# Mutating a nanobody against a kinesin light chain

The target was a kinesin light chain from Didymellaceae.

Target sequence: MVMGSKHVDTLTSMSNLALALQHQGKYKRAERLSQQSLDGFRETLGKQHPSTLTSMYNLAVVLQCQGRYEKSEELYRQSLRGKAEEIGWNHPSTLMGIDGLASVLQCQGKRAESEQLYRQFEK

Starting nanobody, numbered sequentially along the chain: QVQLQESGGGLVQAGGSLRLSCAASGTTFRIFRMGWYRQAPGKEREFVATIIESGYTFYADSVKGRFTISRDNAKNTVYLQMNSLKPEDTAVYYCAVWLFGGPLIDDDFAYWGQGTQVTVSS

Predicted starting complex, target first:
Amino acid sequence: MVMGSKHVDTLTSMSNLALALQHQGKYKRAERLSQQSLDGFRETLGKQHPSTLTSMYNLAVVLQCQGRYEKSEELYRQSLRGKAEEIGWNHPSTLMGIDGLASVLQCQGKRAESEQLYRQFEK
Amino acid sequence: QVQLQESGGGLVQAGGSLRLSCAASGTTFRIFRMGWYRQAPGKEREFVATIIESGYTFYADSVKGRFTISRDNAKNTVYLQMNSLKPEDTAVYYCAVWLFGGPLIDDDFAYWGQGTQVTVSS
């Protein structure tokens, strides 16, 4: 491992801070910090690592709060696909991805597609 | 800091019912998922039920058909209606919440209540 667990903890803290900043209305700072965290995870752990996929999800949340729904949706879909492939559709982390994607689809007026997501995993 | 207050536990006869509630306060973040876990003496904490912001629910197989989870988003409160209780349901029941956008990497990153005792007598 090129970097130790402290670096991963730092990247995790950056992503959490970005979400807090977004909640405070500091959208540009939130986006910058989210992007930096994602870039760091991708570089150290690779594109398929669960942490990288979760950081991608968190950037999607930040963009969604800014009203950038199309880019947000793209990121949610990428994160969800990766998580489903790596840890399966029933894992809680994957279910959070489904919730995020469903939320941004509703913001775009795509209610039917949003509901279809949940029906796929109901049983 | 999220603060959780459980209520509704107690002693009940087998076949009886209880309704647990848990109110969350101390945060302005959206609460994405709320749920209940339980821990019987000498056992590890186990999943019971969760409900997400949209109302979609998940249940452990051992409680399906007997327990119903619900939430009131305006009050940040989650409920667990427990019917047809069995002695095996005896445990401390813990409320848990997850904020929107987390947890990131650690799936155990949840805010937990202090627990409420449910005791089901034969």
């Amino acid at each position: 491992m090129v970097m130790g667990s402290k670096h991963v903890d730092t990247l995790t803290s950056m992503s959490n801070l970005a979400l807090a900043l977004q909640h405070q209305g500091k959208y540009k700072r939130a986006e910058r910090l989210s992007q930096q965290s994602l870039d760091g995870f991708r570089e150290t752990l690779g594109k398929q690592h669960p942490s990288t996929l979760t950081s991608m999800y968190n950037l999607a949340v930040v963009l969604q709060c800014q009203g950038r729904y199309e880019k947000s949706e793209e990121l949610y879909r990428q994160s969800l696909r990766g998580k489903a492939e790596e840890i399966g559709w029933n894992h809680p982390s994957t279910l959070m991805g489904i919730d995020g994607l469903a939320s941004v689809l509703q913001c775009q007026g795509k209610r039917a597609e949003s509901e279809q997501l949940y029906r796929q995993f109901e049983k | 800091q999220v603060q959780l207050q459980e209520s509704g536990g107690g002693l009940v006869q087998a076949g009886g019912s209880l309704r647990l509630s848990c109110a969350a306060s101390g945060t302005t973040f959206r609460i994405f998922r709320m749920g209940w876990y339980r821990q019987a003496p000498g056992k590890e904490r186990e999943f019971v039920a969760t409900i997400i912001e949209s109302g979609y629910t998940f249940y452990a197989d051992s409680v399906k058909g007997r327990f119903t989870i619900s939430r009131d988003n305006a009050k940040n409160t989650v409920y667990l209606q427990m019917n047809s209780l069995k002695p095996e349901d005896t445990a401390v029941y813990y409320c848990a919440v997850w904020l929107f956008g987390g947890p990131l990497i650690d799936d155990d990153f949840a805010y937990w209540g202090q627990g409420t005792q449910v005791t089901v007598s034969s």

All structures and binding outcomes described here were predicted by computer, and none was measured.

## Step 1: F32L

The CDR1 mutation F32L was predicted to be advantageous. The starting nanobody could not be placed reliably on the target, whereas the mutant settled with L32 against target D99. Leucine is smaller and more flexible than phenylalanine and may have let the loop sit closer, although there were no earlier contacts to compare. This design became the parent, the best so far and the basis for the next mutation.

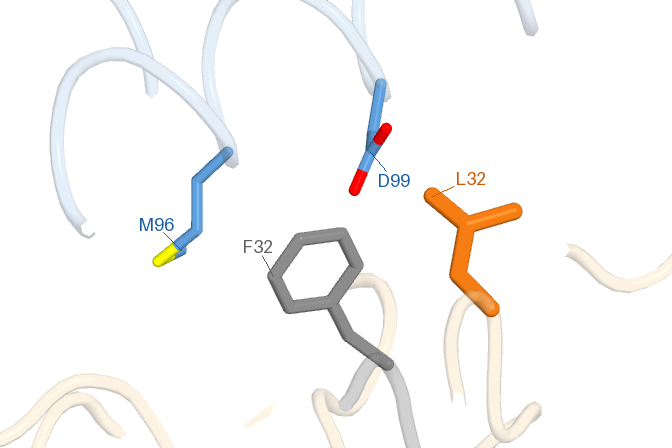
F32L near target M96 and D99, with the old side chain in gray, the new one in orange and target residues in blue. Only one of the repeated predictions is pictured each time, with dashes for its possible hydrogen bonds; the description keeps to bonds found in a majority of the models.

## Step 2: Y59N

Y59N, in CDR2, was predicted to be tolerated, with no real gain or loss. Neither tyrosine nor asparagine made a lasting contact with the target, which probably explains the indifference. The parent kept Y59.

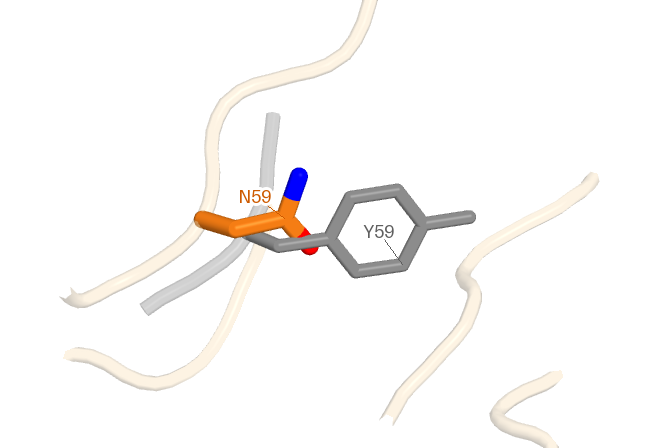
Y59N, with no target residue near enough to be drawn.

## Step 3: T28G + R33K

The CDR1 pair T28G + R33K came out behind in the prediction. In the parent, T28 hydrogen-bonded to target H23 and R33 formed a salt bridge with target D99; the mutant had no dependable placement. Glycine lacks threonine's hydroxyl, and lysine keeps the positive charge without arginine's broad hydrogen-bonding group. Either could have been responsible, and both were discarded.

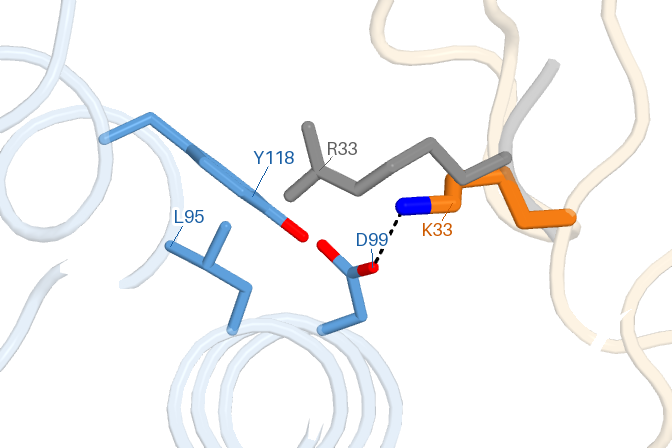
R33K beside target L95, D99 and Y118.

## Step 4: R33Y

R33Y was predicted to be severely damaging. The salt bridge from this CDR1 position to target D99 was lost, and the binding mode became uncertain. Tyrosine offers no positive charge to an aspartate, so this single change suggested that the ion pair anchored the nanobody. R33 stayed.

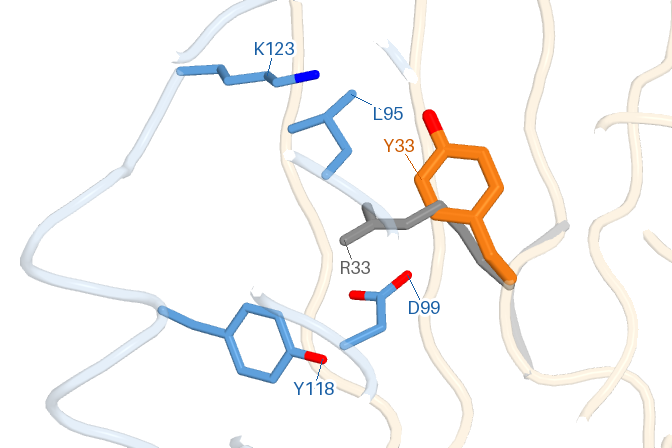
R33Y, with the variant laid onto the parent's pose, near target L95, D99, Y118 and K123.

## Step 5: F100W

In CDR3, F100W left the predicted affinity essentially unchanged. F100 lay against target V61 and Q64, and tryptophan kept both contacts while reaching target C65. The site apparently had room for a larger ring but did not reward it, so the parent retained F100.

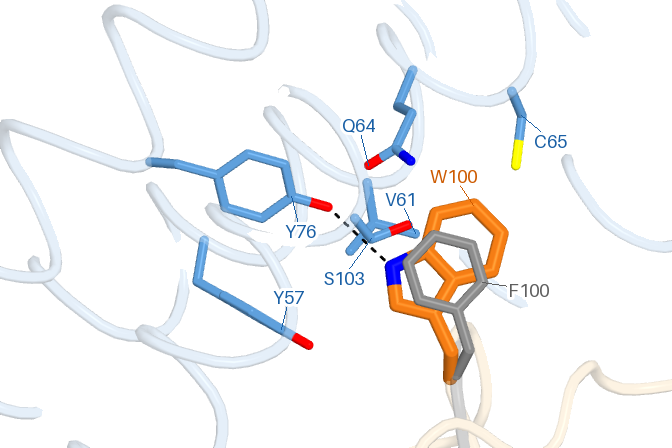
F100W among target Y57, V61, Q64, C65, Y76 and S103.

## Step 6: F29S + I52V

F29S + I52V was predicted to stabilize the complex. In CDR1, F29 had rested on target H23, which serine only grazed. In CDR2, valine preserved isoleucine's contact with target Y118.

The nanobody also shifted. R33 now packed against target L95 and D99, and W98 gained a hydrogen bond to the backbone of target P92, while T28 lost its bond to target H23. Smaller side chains may have permitted a better seating, but their separate contributions were unknown. Both mutations entered the parent.

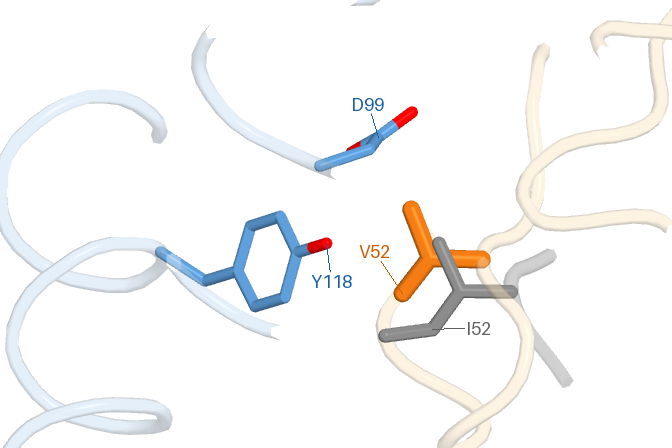
I52V next to target D99 and Y118.

## Step 7: Y56N

The prediction placed Y56N about level with the parent. In CDR2, Y56 lay across target E115, Y118 and R119. Asparagine still touched Y118 and hydrogen-bonded to E115, so a polar interaction may have made up for the lost ring surface. The mutation was not adopted.

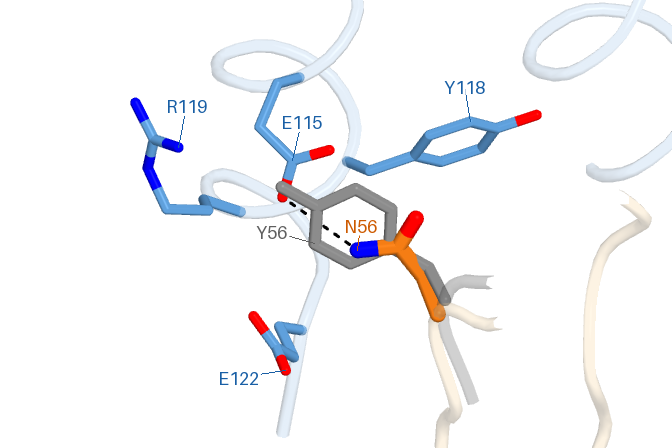
Y56N facing target E115, Y118, R119 and E122.

## Step 8: F58Y + D106E

F58Y + D106E was expected to reduce affinity. F58, in CDR2, had packed against target Y118 and E122, but tyrosine merely brushed target F121. Position 106, in CDR3, made only glancing contact with target T12 as either acid. Elsewhere, nanobody F109 lost its contact with target M96. The reduced packing could account for the decline, though it could not be assigned to one mutation. The parent was unchanged.

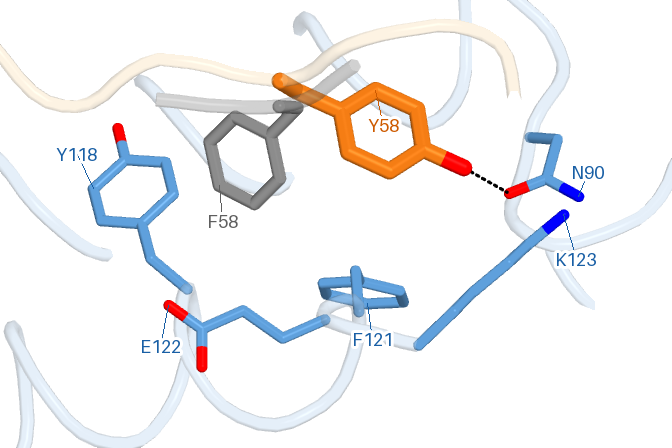
F58Y near target N90, Y118, F121, E122 and K123.

## Step 9: F58Y + F109Y

F58Y + F109Y was predicted to destabilize the complex. Both rings kept their partners: position 58 met target Y118 and E122, and position 109, in CDR3, met target P92, S93 and M96. However, R33 no longer packed against target L95 and D99, and W98 lost its bond to the backbone of target P92.

The added hydroxyls may have disturbed the fit nearby. F58Y was common to this step and the previous one, which made it a suspect, but it was never tested alone. Both phenylalanines were retained.

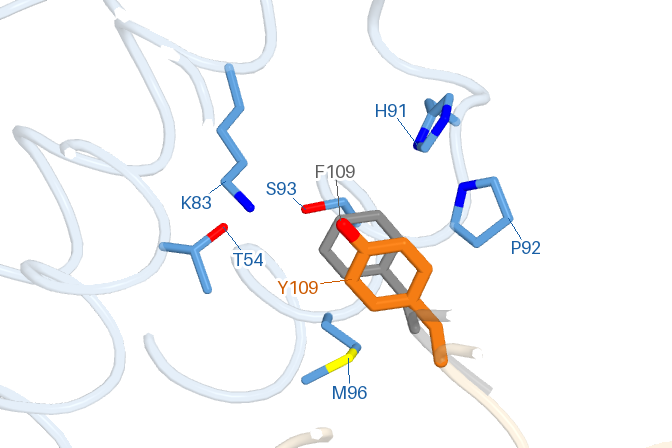
F109Y near target T54, K83, H91, P92, S93 and M96.

## Step 10: R33F

R33F came out far behind in the prediction. Arginine had packed against target L95 and D99 while forming its salt bridge to D99; with phenylalanine, no reliable arrangement emerged. As with tyrosine, an uncharged ring seemed a poor partner for the aspartate, even with a leucine nearby. The parent kept R33.

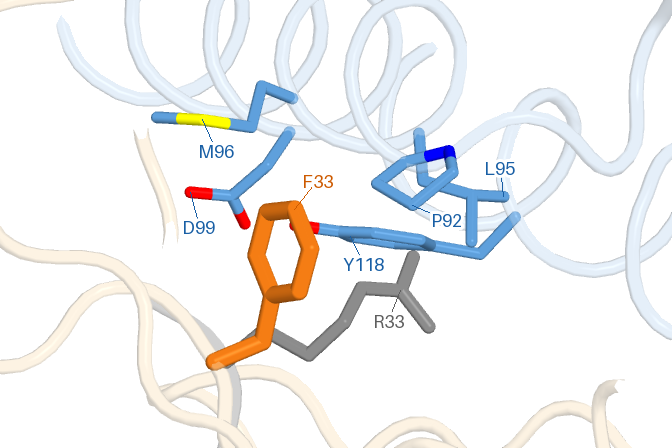
R33F among target P92, L95, M96, D99 and Y118.

## Step 11: R33K + Y56L

A large loss of affinity was predicted for R33K + Y56L. Lysine still formed a salt bridge with target D99 and added one with target E122, but it gave up arginine's packing on target L95. Of Y56's three partners, leucine kept only target E115.

The nanobody moved, bringing F47, T50 and F58 into contact with target K123, E122 and R119, respectively. Meanwhile, W98 lost target P92 and M96, and the P103 backbone lost its hydrogen bond to target N58. Positive charge alone seemed insufficient to hold the original arrangement, although Y56L may have shared the blame. Neither mutation was kept.

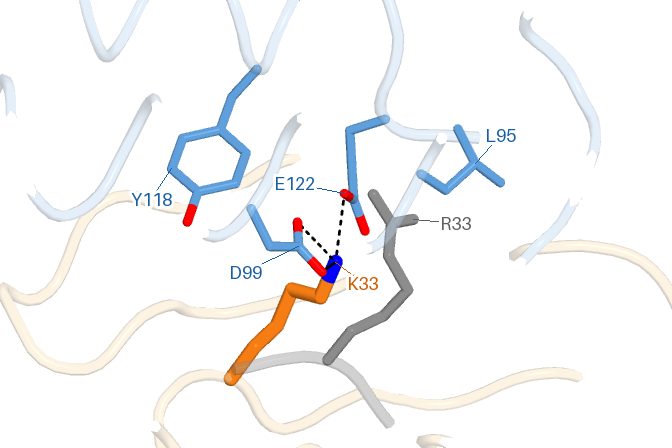
R33K with target L95, D99, Y118 and E122.

## Step 12: Y56R

Y56R was predicted to be tolerated, performing much like the parent. Arginine kept tyrosine's contact with target Y118 and formed salt bridges with target E115 and E122. It also sat close to the positively charged target R119, and the P103 backbone lost its bond to target N58. These gains and costs plausibly cancelled, and Y56 remained.

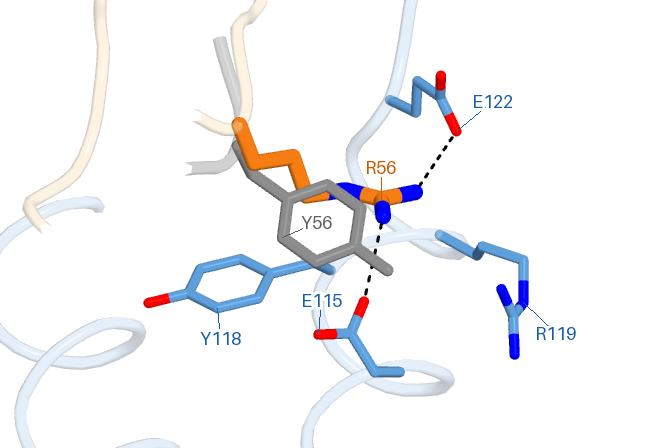
Y56R alongside target E115, Y118, R119 and E122.

## Step 13: R33N + Y56M

R33N + Y56M was predicted to destabilize the complex greatly. The parent's contacts from R33 to target L95 and D99, and from Y56 to target E115, Y118 and R119, gave way to an uncertain placement. Asparagine is short and neutral and cannot form a salt bridge. Earlier steps pointed to position 33 as the likelier cause, but methionine's effect was not isolated. The pair was rejected.

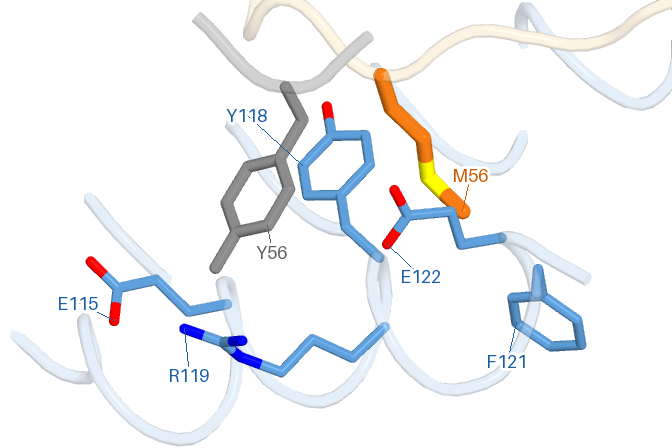
Y56M near target E115, Y118, R119, F121 and E122.

## Step 14: Y56F

Y56F made no appreciable difference in the prediction. The ring stayed against target Y118 and R119 and traded target E115 for E122. The tyrosine hydroxyl therefore appeared dispensable in this parent, but removing it brought no benefit, and Y56 was kept.

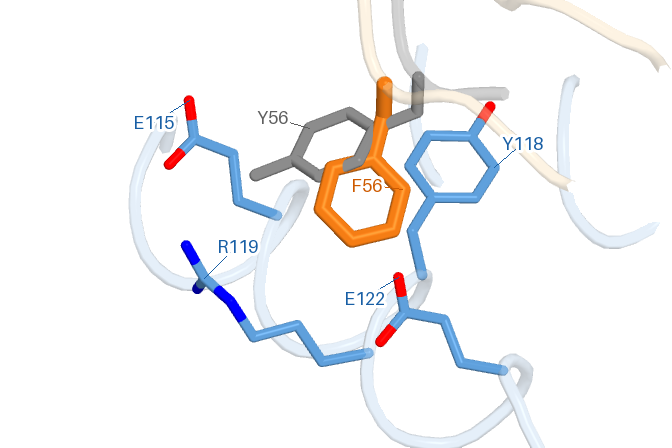
Y56F against target E115, Y118, R119 and E122.

## Step 15: I105D

The CDR3 mutation I105D was expected to enhance affinity. I105 had packed against target T12, S15, F41, S51, T54 and S55, whereas aspartate had no persistent partner. The nanobody shifted, so that T28 and S29 hydrogen-bonded to the backbone of target H23 and S29 also packed against that residue. R33 lost its packing on target D99 but kept the salt bridge, V52 left target Y118, and W98 lost its bond to target P92.

The contacts at position 105 did not explain the gain. Aspartate may have favored a different loop arrangement, since neighboring L104 now occupied much of the patch that isoleucine had covered. The mutation was carried forward.

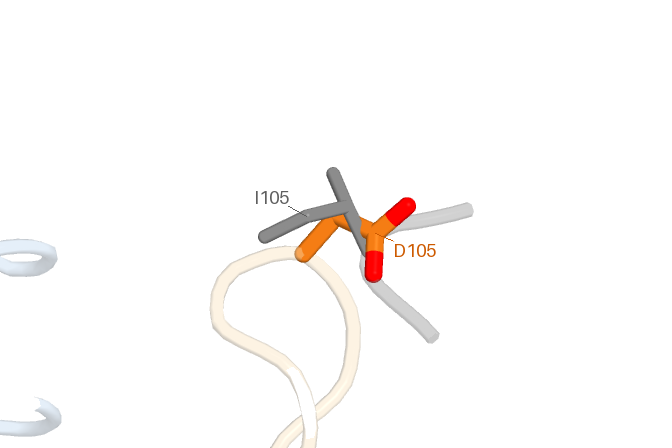
I105D, with the old binder laid onto the new pose and no target residue near enough to be drawn.

## The resulting design

The best design carried F29S + F32L + I52V + I105D. It came out far ahead of the starting nanobody in the prediction, with moderate confidence in its interface.

Its sequence: QVQLQESGGGLVQAGGSLRLSCAASGTTSRILRMGWYRQAPGKEREFVATIVESGYTFYADSVKGRFTISRDNAKNTVYLQMNSLKPEDTAVYYCAVWLFGGPLDDDDFAYWGQGTQVTVSS

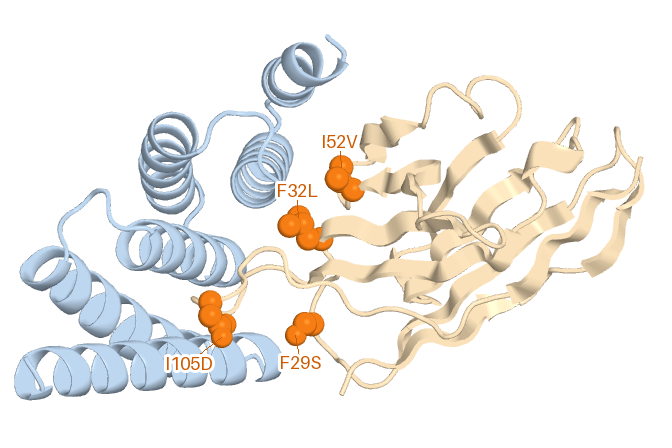
The whole final complex, with the target in pale blue, the nanobody in pale orange and the side chains that differ from the start as orange spheres.

## What the predictions favored for this target

The clearest preference was for arginine at nanobody position 33, paired with target D99 and lying against target L95. Aromatic replacements were highly damaging in the predictions, and lysine and asparagine also fared poorly, though only in combinations. Leucine was favored over phenylalanine at position 32, beside the same aspartate. Smaller residues at 29 and 52 were favored as a pair, and T28 and S29 ultimately offered hydrogen bonds to the backbone of target H23.

CDR3 covered a broad helical surface in the final model. Hydrophobic W98, F100, P103 and L104 met target M96, V61, L19 and F41, respectively. The backbones of G101 and G102 bonded to target Y57 and N58, and D107 formed a salt bridge with target K83. Of these nanobody positions, only 100 was varied, and it accepted either large aromatic ring. At 105, aspartate was preferred to isoleucine despite making fewer contacts.

In CDR2, E53 and S54 hydrogen-bonded to target S103 and Q106, while the rings at 56 and 58 rested on target Y118. Position 56 accepted aromatic, polar or basic side chains without gain, and the change at 59 had little effect. The predictions argued for keeping F58, since both combinations containing tyrosine there fell behind, and above all against replacing R33.